Antibody Fv substitutions against a Halomonas DUF2835 domain-containing protein

The target was the DUF2835 domain-containing protein from Halomonas: MPTIDVVINLHYDECLAYYEGRIANVRTRSVDGRWVIFPAEAIRKVINRDGVRGIYRLRFSEQGRFISIAPLNTR

The starting Fv, with its heavy chain (HC) and light chain (LC) each numbered sequentially: VH: QVQLQQSGAEVMKPGASVKISCKGTGYTFTFEWMEWVKQRPGHGLERIGEIFPYSGTTNYNEKFRGKATFTADKSSKTAYMQLSSLTSEDSAVYYCARLGSTLVFGLYWGQGTSVTVSS VL: DVLMTQTPLSLPVSLGDQASISCRSSQSLVDSSGDTYLEWYLQKPGQSPKLLIYKASNRYSGVPDRFSGSGSGTDFTLKISRVEAEDLGVYYCFQSFTPPLTFGGGTKLEIK

The predicted pose of the binder on its target:
């Protein structure tokens, strides 16, 4: 099952904008430099008081569908 | 706020090496890509490459492979670019630039470091 | 690599004029979600570049509303509705769509 490790750096206020603004997707950088797009619903699974900030592992199906997100290193 | 403070101007002889520093404050240094950009007098902006301080991963423009070497020190929040085997072609202003947050992409620039290579 | 071509290379204006700067990319800069990854920077004399416009049309915080960006796919325009002295300098477009990230050649906005 394919995984990609990404950096996400969203302050709590920026995360609220996703909630209020109904933004469908997030675009960020992988740790190896590639651009990665995933559903904004993933943000809700990992948000905390400080937002979503750190390194996260994304899992995708072989067809490229988003499956899950998990923190690897957060501040 | 976010600040990128670069080291001072350098006057160098051909064949020498120089190391430019860029200290990043006001953001999470380890989790943001740092870009390096060259600007010769009368020329446009030329991207040299980038480093991700958390992992030390580097990506170089092939034109600069072997010329530029990037490193980063997480504890001092400082990125470095070393330029080797200097020639007059290396005389330029060099910028570090932080790539923006996930919501807003954009480069946020340091003040620039002038390198002059005189014969 | 994505080639970014700016025109004109030099744009002489009088203060108060409208200015229009063009940028063309060699491929579409639109991602699967419909966002466009084209940015505009201004480099004033003796200064580092500063972000003006991101995602083709969004003004960065603190940028005056006389600046506007527009464009489709591969053709982009930056407009200044009434040029002021502080607007003089070199304008660069920049694509953040795909590595390697690339700049346009620049357009110098200067007084006639």
């Amino acid at each position: 099952m394919p995984t990609i490790d990404v950096v996400i750096n969203l302050h709590y206020d920026e995360c609220l904008a996703y909630y209020e603004g109904r933004i469908a997707n997030v675009r960020t950088r992988s740790v190896d430099g590639r651009w990665v797009i995933f559903p904004a619903e993933a943000i809700r699974k990992v948000i905390n008081r400080d937002g979503v900030r750190g390194i996260y592992r994304l899992r995708f199906s072989e067809q490229g569908r988003f499956i899950s997100i998990a923190p690897l290193n957060t501040r | 706020q976010v600040q990128l403070q670069q080291s001072g101007a350098e006057v160098m002889k051909p064949g020498a090496s120089v190391k430019i520093s860029c200290k990043g404050t006001g953001y999470t240094f380890t989790f943001e890509w740092m870009e390096w950009v060259k600007q010769r007098p009368g020329h446009g902006l030329e991207r040299i490459g980038e480093i991700f301080p958390y992992s030390g991963t580097t990506n170089y423009n092939e034109k600069f492979r072997g010329k530029a070497t990037f490193t980063a020190d997480k504890s001092s929040k400082t990125a470095y670019m070393q330029l080797s085997s200097l020639t007059s072609e290396d005389s330029a202003v060099y910028y570090c630039a932080r790539l923006g947050s996930t919501l807003v992409f954009g480069l946020y620039w340091g003040q620039g470091t002038s390198v002059t290579v005189s014969s | 690599d994505v080639l970014m071509t700016q025109t004109p290379l030099s744009l002489p204006v009088s203060l108060g004029d409208q200015a229009s700067i063009s940028c063309r990319s060699s491929q579409s800069l639109v991602d699967s979600s419909g966002d466009t990854y084209l940015e505009w920077y201004l480099q004033k004399p003796g200064q580092s570049p500063k972000l003006l416009i991101y995602k083709a049309s969004n003004r960065y915080s603190g940028v005056p509303d006389r600046f506007s960006g527009s464009g489709s796919g591969t053709d982009f325009t930056l407009k200044i509705s009434r040029v002021e002295a502080e607007d003089l300098g070199v304008y660069y477009c920049f694509q953040s769509f795909t590595p390697p990230l690339t700049f346009g050649g620049g357009t110098k906005l200067e007084i006639k």

All structures and binding outcomes described here were predicted by computation rather than measured.

Design 1. Changing HC tryptophan 33 to phenylalanine, in CDR-H1, was predicted to be advantageous. The tryptophan had rested against target Arg29, Asp32 and Gly33. The smaller ring kept Arg29 and Gly33 but no longer reached Asp32, and HC Leu99 parted from target Trp35. A single aromatic ring was apparently enough here, although these contacts did not explain the gain. This design became the parent.

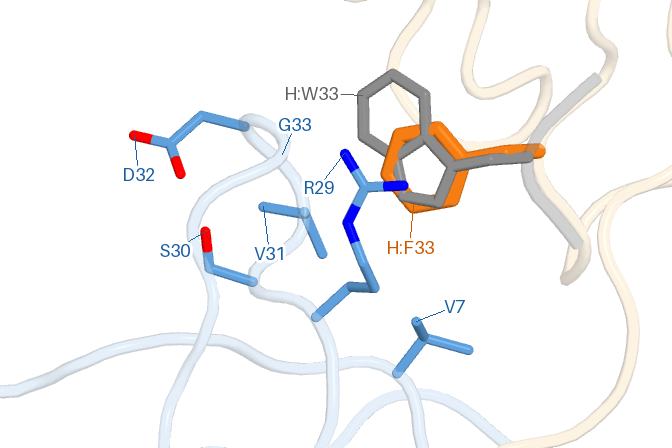
HC tryptophan 33 (gray) to phenylalanine (orange), with target residues including Arg29, Asp32 and Gly33 in blue. Throughout, dashed lines are the polar contacts of just the one model drawn; the text follows the consensus of the predictions, so the two can differ.

Design 2. Together, HC leucine 103 to glycine in CDR-H3 and LC threonine 98 to serine in CDR-L3 were predicted to be advantageous. The leucine had lain against target Glu14 and Tyr18, whereas glycine only grazed target Leu10, Tyr18 and Arg27. LC position 98 lost a faint contact with target Trp35, and LC Phe97 lost its backbone hydrogen bond to target Arg27. Glycine may have let the loop settle more easily, but neither substitution was tested alone. Both were carried forward.

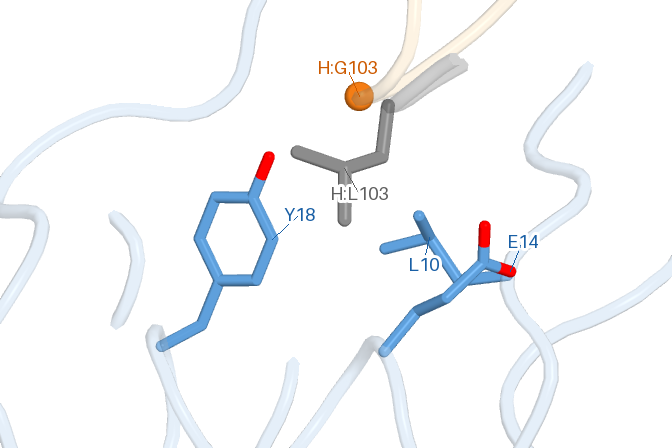
HC leucine 103 to glycine, beside target Leu10, Glu14 and Tyr18.

Design 3. HC phenylalanine 33 to leucine was predicted to be severely damaging. Leucine still met target Arg29 but lost Gly33, and the antibody shifted on the target. Among the rearrangements, HC Phe52 traded target Ile55 for Arg29, and HC Tyr54 traded packing against target Asn73 for Val31. A flat ring probably supports the arginine and the nearby backbone better than a branched aliphatic chain does. The parent kept phenylalanine.

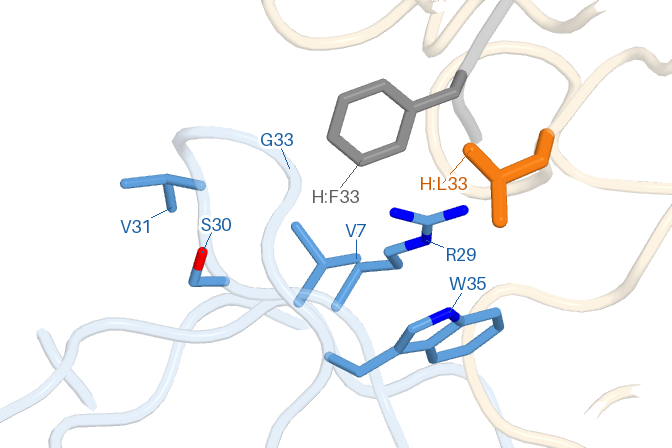
HC phenylalanine 33 to leucine, near target Arg29, Val31 and Gly33.

Design 4. The pairing of LC aspartate 31 to tyrosine in CDR-L1 with LC serine 96 to arginine in CDR-L3 was predicted to be damaging. Tyrosine touched target Ile37, as aspartate had. The backbone of LC position 96 kept its hydrogen bond to target Arg27 but lost that to Trp35, while LC Phe97 regained its bond to Arg27. Positive charge near a target arginine may have been unfavorable, though either substitution could have been responsible. Neither was kept.

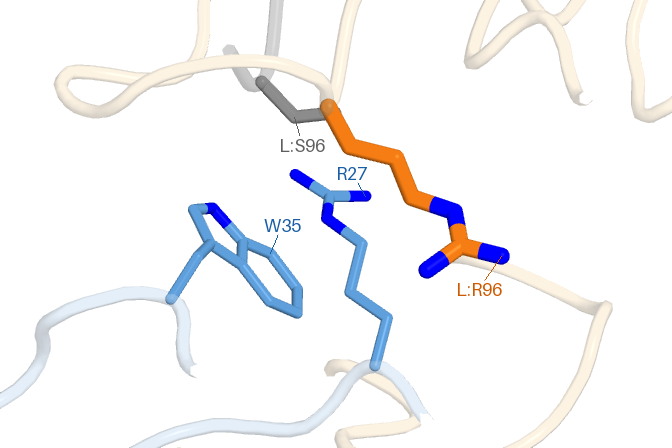
LC serine 96 to arginine, with target Arg27 and Trp35.

Design 5. HC phenylalanine 33 to tryptophan, a return to the starting residue, was predicted to be tolerated, with no clear change from the parent. The larger ring added target Val31 and Asp32 to its contacts with Arg29 and Gly33. Phenylalanine's earlier edge thus did not reappear in this background. Read alongside the leucine result, this suggested that aromatic character mattered more than ring size. Phenylalanine stayed.

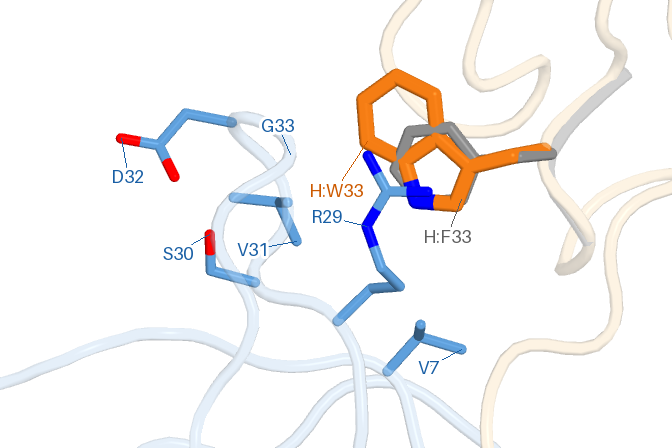
HC phenylalanine 33 to tryptophan, alongside target Arg29, Val31, Asp32 and Gly33.

Design 6. In CDR-L3, LC proline 99 to serine was predicted to be advantageous. Proline had made no lasting contact in the parent, and serine only brushed target Arg29, Gly33 and Trp35. The larger changes lay on the other chain: HC Glu35 formed a salt bridge with target Arg29, HC Leu99 settled against that arginine, and HC Asn59 hydrogen-bonded to the backbone of target Asp32. Removing the rigid proline may therefore have helped indirectly. This became the new parent.

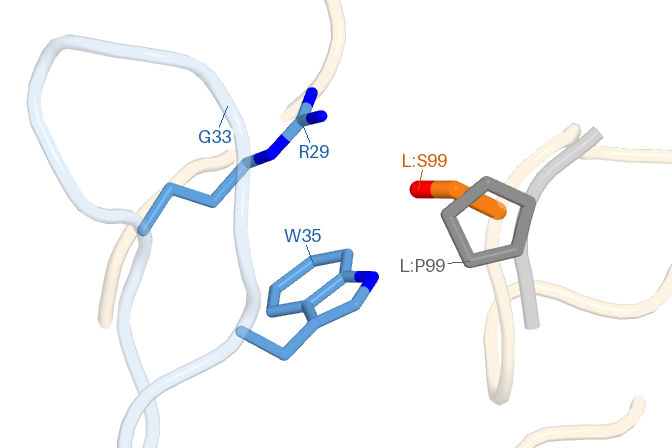
LC proline 99 to serine, near target Arg29, Gly33 and Trp35.

Design 7. HC serine 101 to proline, in CDR-H3, was predicted to be strongly damaging. The serine's backbone had hydrogen-bonded to target Thr28, whereas proline merely leaned on target Asn9. Hydrogen bonds from HC Thr28 to target Arg53 and from HC Asn59 to target Asp32 also disappeared. Proline lacks an amide hydrogen and restricts the backbone, which probably spoiled the loop's fit along the target strand. Serine was retained.

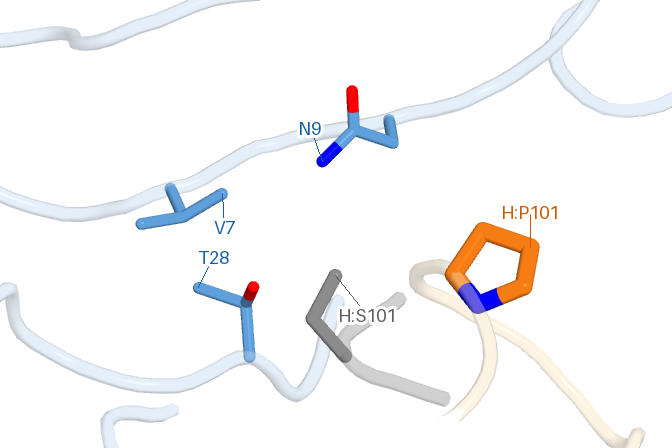
HC serine 101 to proline, with target Val7, Asn9 and Thr28.

Design 8. Changing HC threonine 57 to glutamine in CDR-H2 was predicted to be tolerated, leaving the design about level with the parent. Threonine had only skimmed target Val31 and Asp32, and the longer glutamine made fuller contact with Asp32. Extra contact with this target loop seemed to be worth little, and the substitution was not adopted.

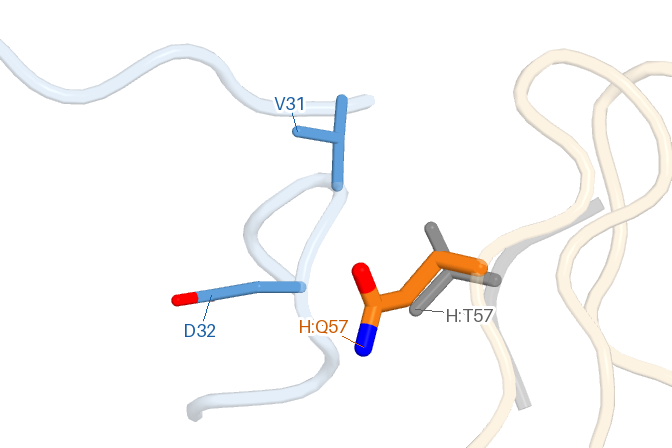
HC threonine 57 to glutamine, beside target Val31 and Asp32.

Design 9. HC glycine 100 to arginine, in CDR-H3, was predicted to be advantageous. Glycine had made only glancing contact with target Trp35. Arginine hydrogen-bonded to the backbone of target Asn9 and formed a salt bridge with Glu14 on a target helix. HC Phe31 also gained target Asn9, although HC Glu35 and Leu99 lost hold of target Arg29. A long, positive side chain appeared well suited to a site offering both an acid and an accessible backbone. The arginine was carried forward.

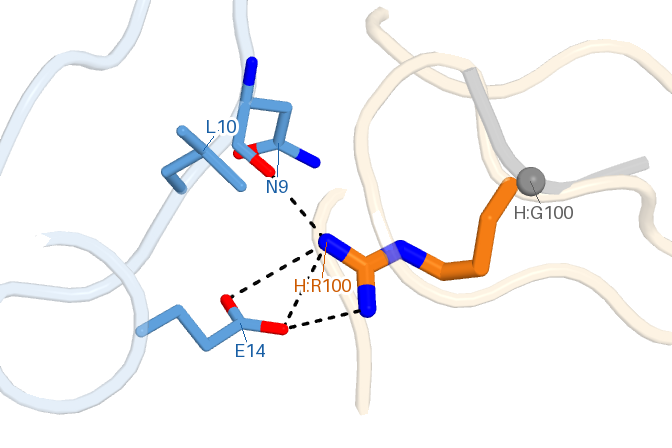
HC glycine 100 to arginine, with target Asn9, Leu10 and Glu14.

Design 10. In combination, HC phenylalanine 31 to leucine in CDR-H1 and HC threonine 102 to phenylalanine in CDR-H3 were predicted to be damaging. Leucine lost target Ile55. The new ring at HC position 102 reached a largely hydrophobic patch including target Tyr18, Val26, Phe38 and Ile43, but gave up threonine's hydrogen bonds to target Thr28 and the Asn9 backbone. Backbone pairing of HC Ser101 and Gly103 with target Arg29 and Arg27 also broke. The added packing may not have repaid these losses, though the two substitutions were not separated. Both were dropped.

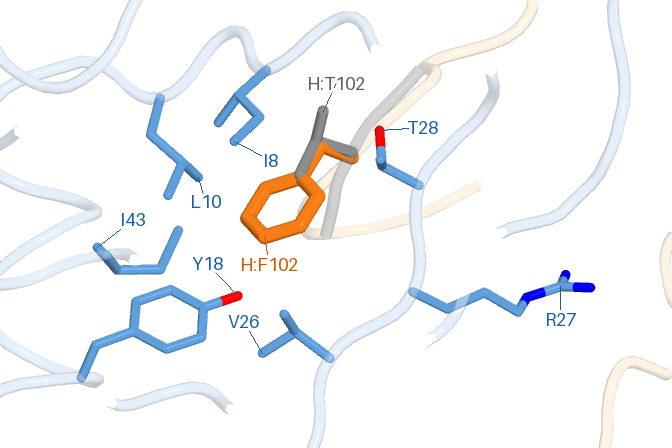
HC threonine 102 to phenylalanine, among target Leu10, Tyr18, Val26, Thr28 and Ile43.

Design 11. The substitution of HC arginine 100 to threonine was predicted to be damaging. Short and uncharged, threonine replaced neither the salt bridge to target Glu14 nor the hydrogen bond to the Asn9 backbone, and HC Phe31 also lost target Asn9. This agreed with the glycine comparison and supported the inference that reach and charge mattered here. Arginine remained.

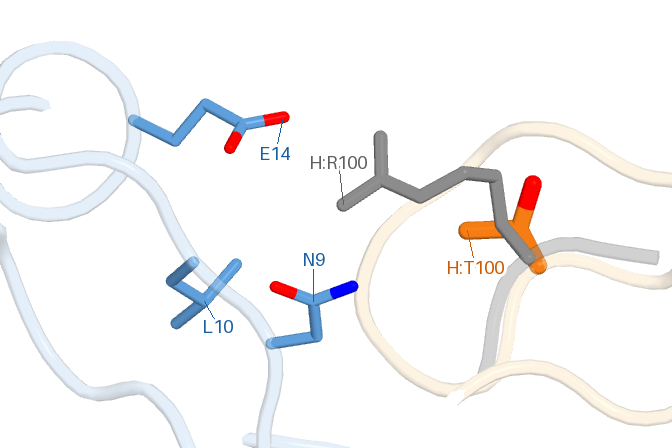
HC arginine 100 to threonine, near target Asn9, Leu10 and Glu14.

Design 12. In CDR-H2, HC phenylalanine 52 to valine was predicted to be damaging. The ring had spanned target Val7 and Val31, but valine reached only Val31. HC Phe31 also lost target Ile55, and HC Tyr54 lost its hydrogen bond to target Asn73. Hydrophobicity alone seemed insufficient, perhaps because the ring's bulk both covered this patch and positioned its aromatic neighbors. The parent was unchanged.

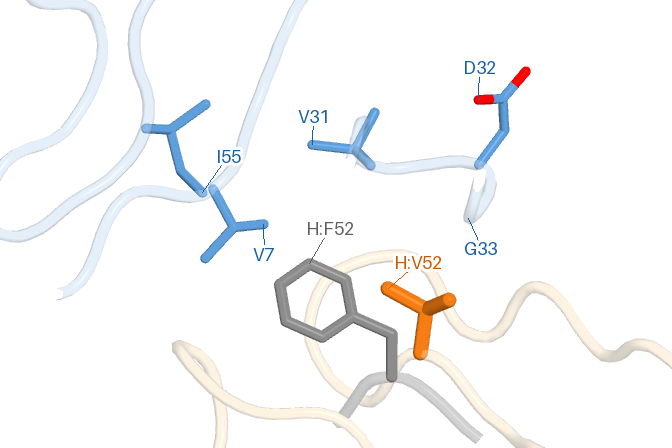
HC phenylalanine 52 to valine, with target Val7, Val31 and Ile55.

Design 13. LC serine 32 to glycine, in CDR-L1, was predicted to be tolerated and essentially neutral. Serine had only a marginal contact with target Ile37, and glycine had none that persisted, so this side chain probably contributed little. The parent kept serine.

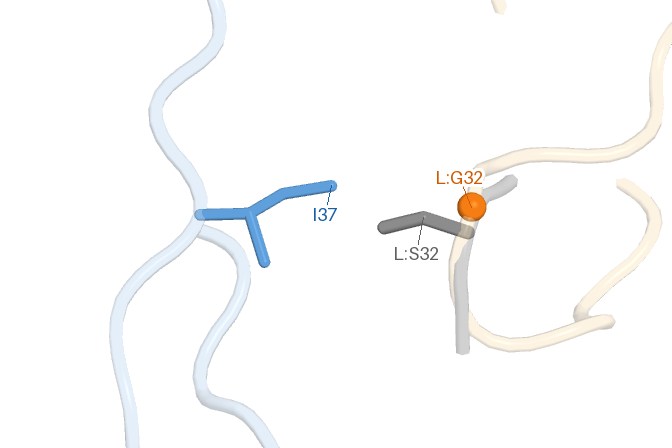
LC serine 32 to glycine, beside target Ile37.

Design 14. Also in CDR-L1, LC tyrosine 37 to tryptophan was predicted to be tolerated, without evident gain or loss. Both rings lay against target Arg27. An aromatic face is a common partner for arginine, and either ring seemed able to supply one. Tyrosine was retained.

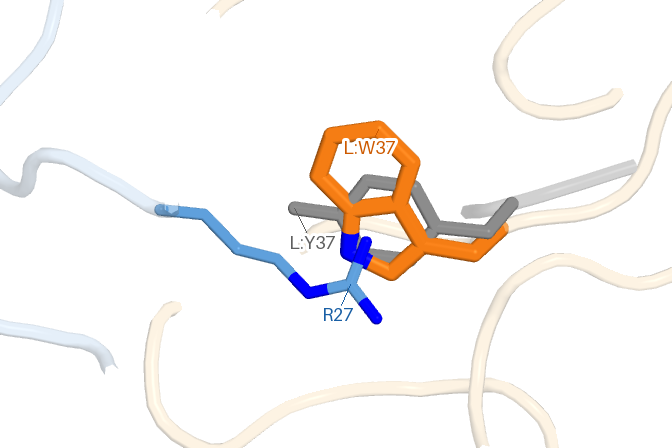
LC tyrosine 37 to tryptophan, with target Arg27.

Design 15. Changing HC glutamate 50 to threonine in CDR-H2 was predicted to be damaging. Glutamate had formed a salt bridge with target Arg29, whereas threonine made no stable contact. HC Thr57 also slipped off target Asp32. The likeliest cost was the loss of a charge partner for the target arginine, and glutamate stayed in the parent.

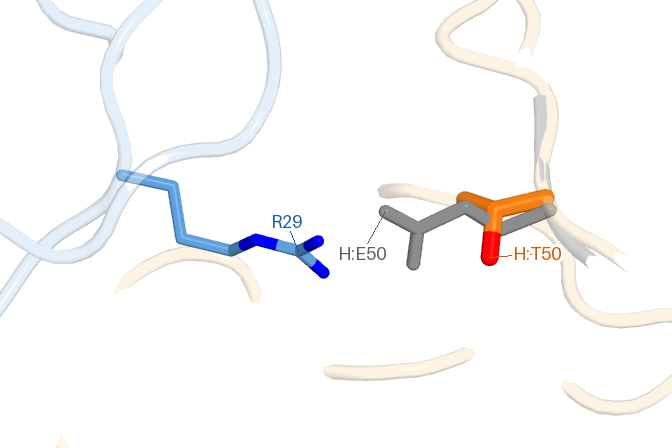
HC glutamate 50 to threonine, near target Arg29.

Design 16. HC phenylalanine 33 to aspartate, made together with HC serine 55 to tryptophan in CDR-H2, was predicted to be severely damaging. In the parent, the phenylalanine had covered target Arg29 and Gly33, and the serine had just reached target Val31. The new complex could not be modelled reliably, so its contacts offered no explanation. Loss of the ring would fit design 3, but the bulky tryptophan could also have interfered. Neither substitution was kept.

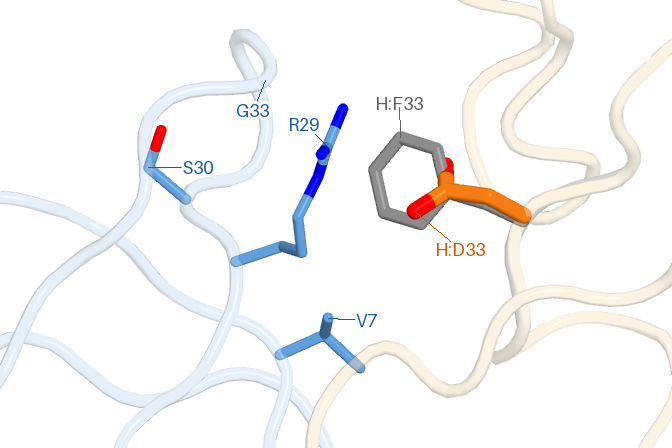
HC phenylalanine 33 to aspartate, with target Val7, Arg29, Ser30 and Gly33.

Design 17. Taken together, HC threonine 28 to isoleucine in CDR-H1 and LC proline 100 to arginine in CDR-L3 were predicted to be advantageous. Isoleucine exchanged threonine's hydrogen bond to target Arg53 for packing against Arg53 and Arg75, while neither residue at LC position 100 steadily engaged the target. HC Phe31 gained target Arg53 and the LC Ser96 backbone bonded to target Trp35, although HC Gly103 lost its backbone pairing with target Arg27. The benefit could have come from the new packing, a freer CDR-L3, or both. Both substitutions were carried forward.

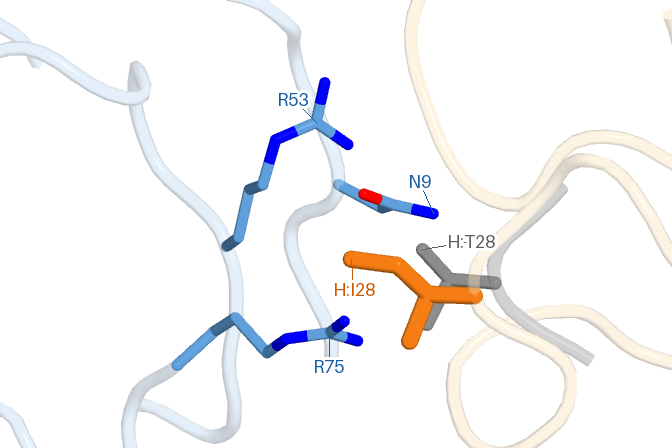
HC threonine 28 to isoleucine, alongside target Asn9, Arg53 and Arg75.

Design 17 was the best overall and was predicted to be far better than the starting antibody. It carried HC Ile28, Phe33, Arg100 and Gly103, together with LC Ser98, Ser99 and Arg100.

Its sequence: VH: QVQLQQSGAEVMKPGASVKISCKGTGYIFTFEFMEWVKQRPGHGLERIGEIFPYSGTTNYNEKFRGKATFTADKSSKTAYMQLSSLTSEDSAVYYCARLRSTGVFGLYWGQGTSVTVSS VL: DVLMTQTPLSLPVSLGDQASISCRSSQSLVDSSGDTYLEWYLQKPGQSPKLLIYKASNRYSGVPDRFSGSGSGTDFTLKISRVEAEDLGVYYCFQSFSSRLTFGGGTKLEIK

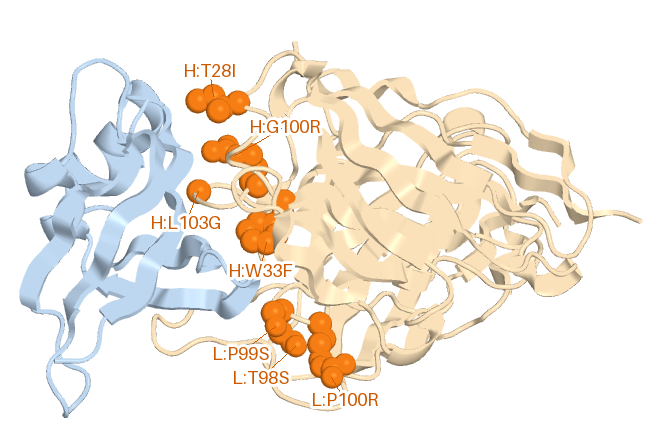
The whole final complex, with the target in pale blue, the antibody in pale orange and the side chains that differ from the start as orange spheres.

Against this target, the predictions favored aromatic surfaces combined with well-placed charges. Target Arg29 was best met by a ring at HC position 33 and an acid at HC position 50, joined in the final model by HC Glu35. Target Glu14 and the Asn9 backbone favored a long, positive side chain at HC position 100. The hydrophobic patch of target Val7, Val31 and Ile55 favored a large ring at HC position 52, flanked by HC Phe31 and Tyr54. HC Ser101 and Thr102 supplied hydrogen bonds to the target strands, and either tyrosine or tryptophan at LC position 37 suited target Arg27. Serine was preferred to proline at LC position 99.

The predictions argued against aliphatic replacements for the rings at HC positions 33 and 52, short neutral residues at HC positions 50 and 100, and proline at HC position 101. Less certainly, because the evidence came from paired substitutions, they favored isoleucine at HC position 28 and glycine at HC position 103, and disfavored a bulky ring at HC position 102 and arginine at LC position 96.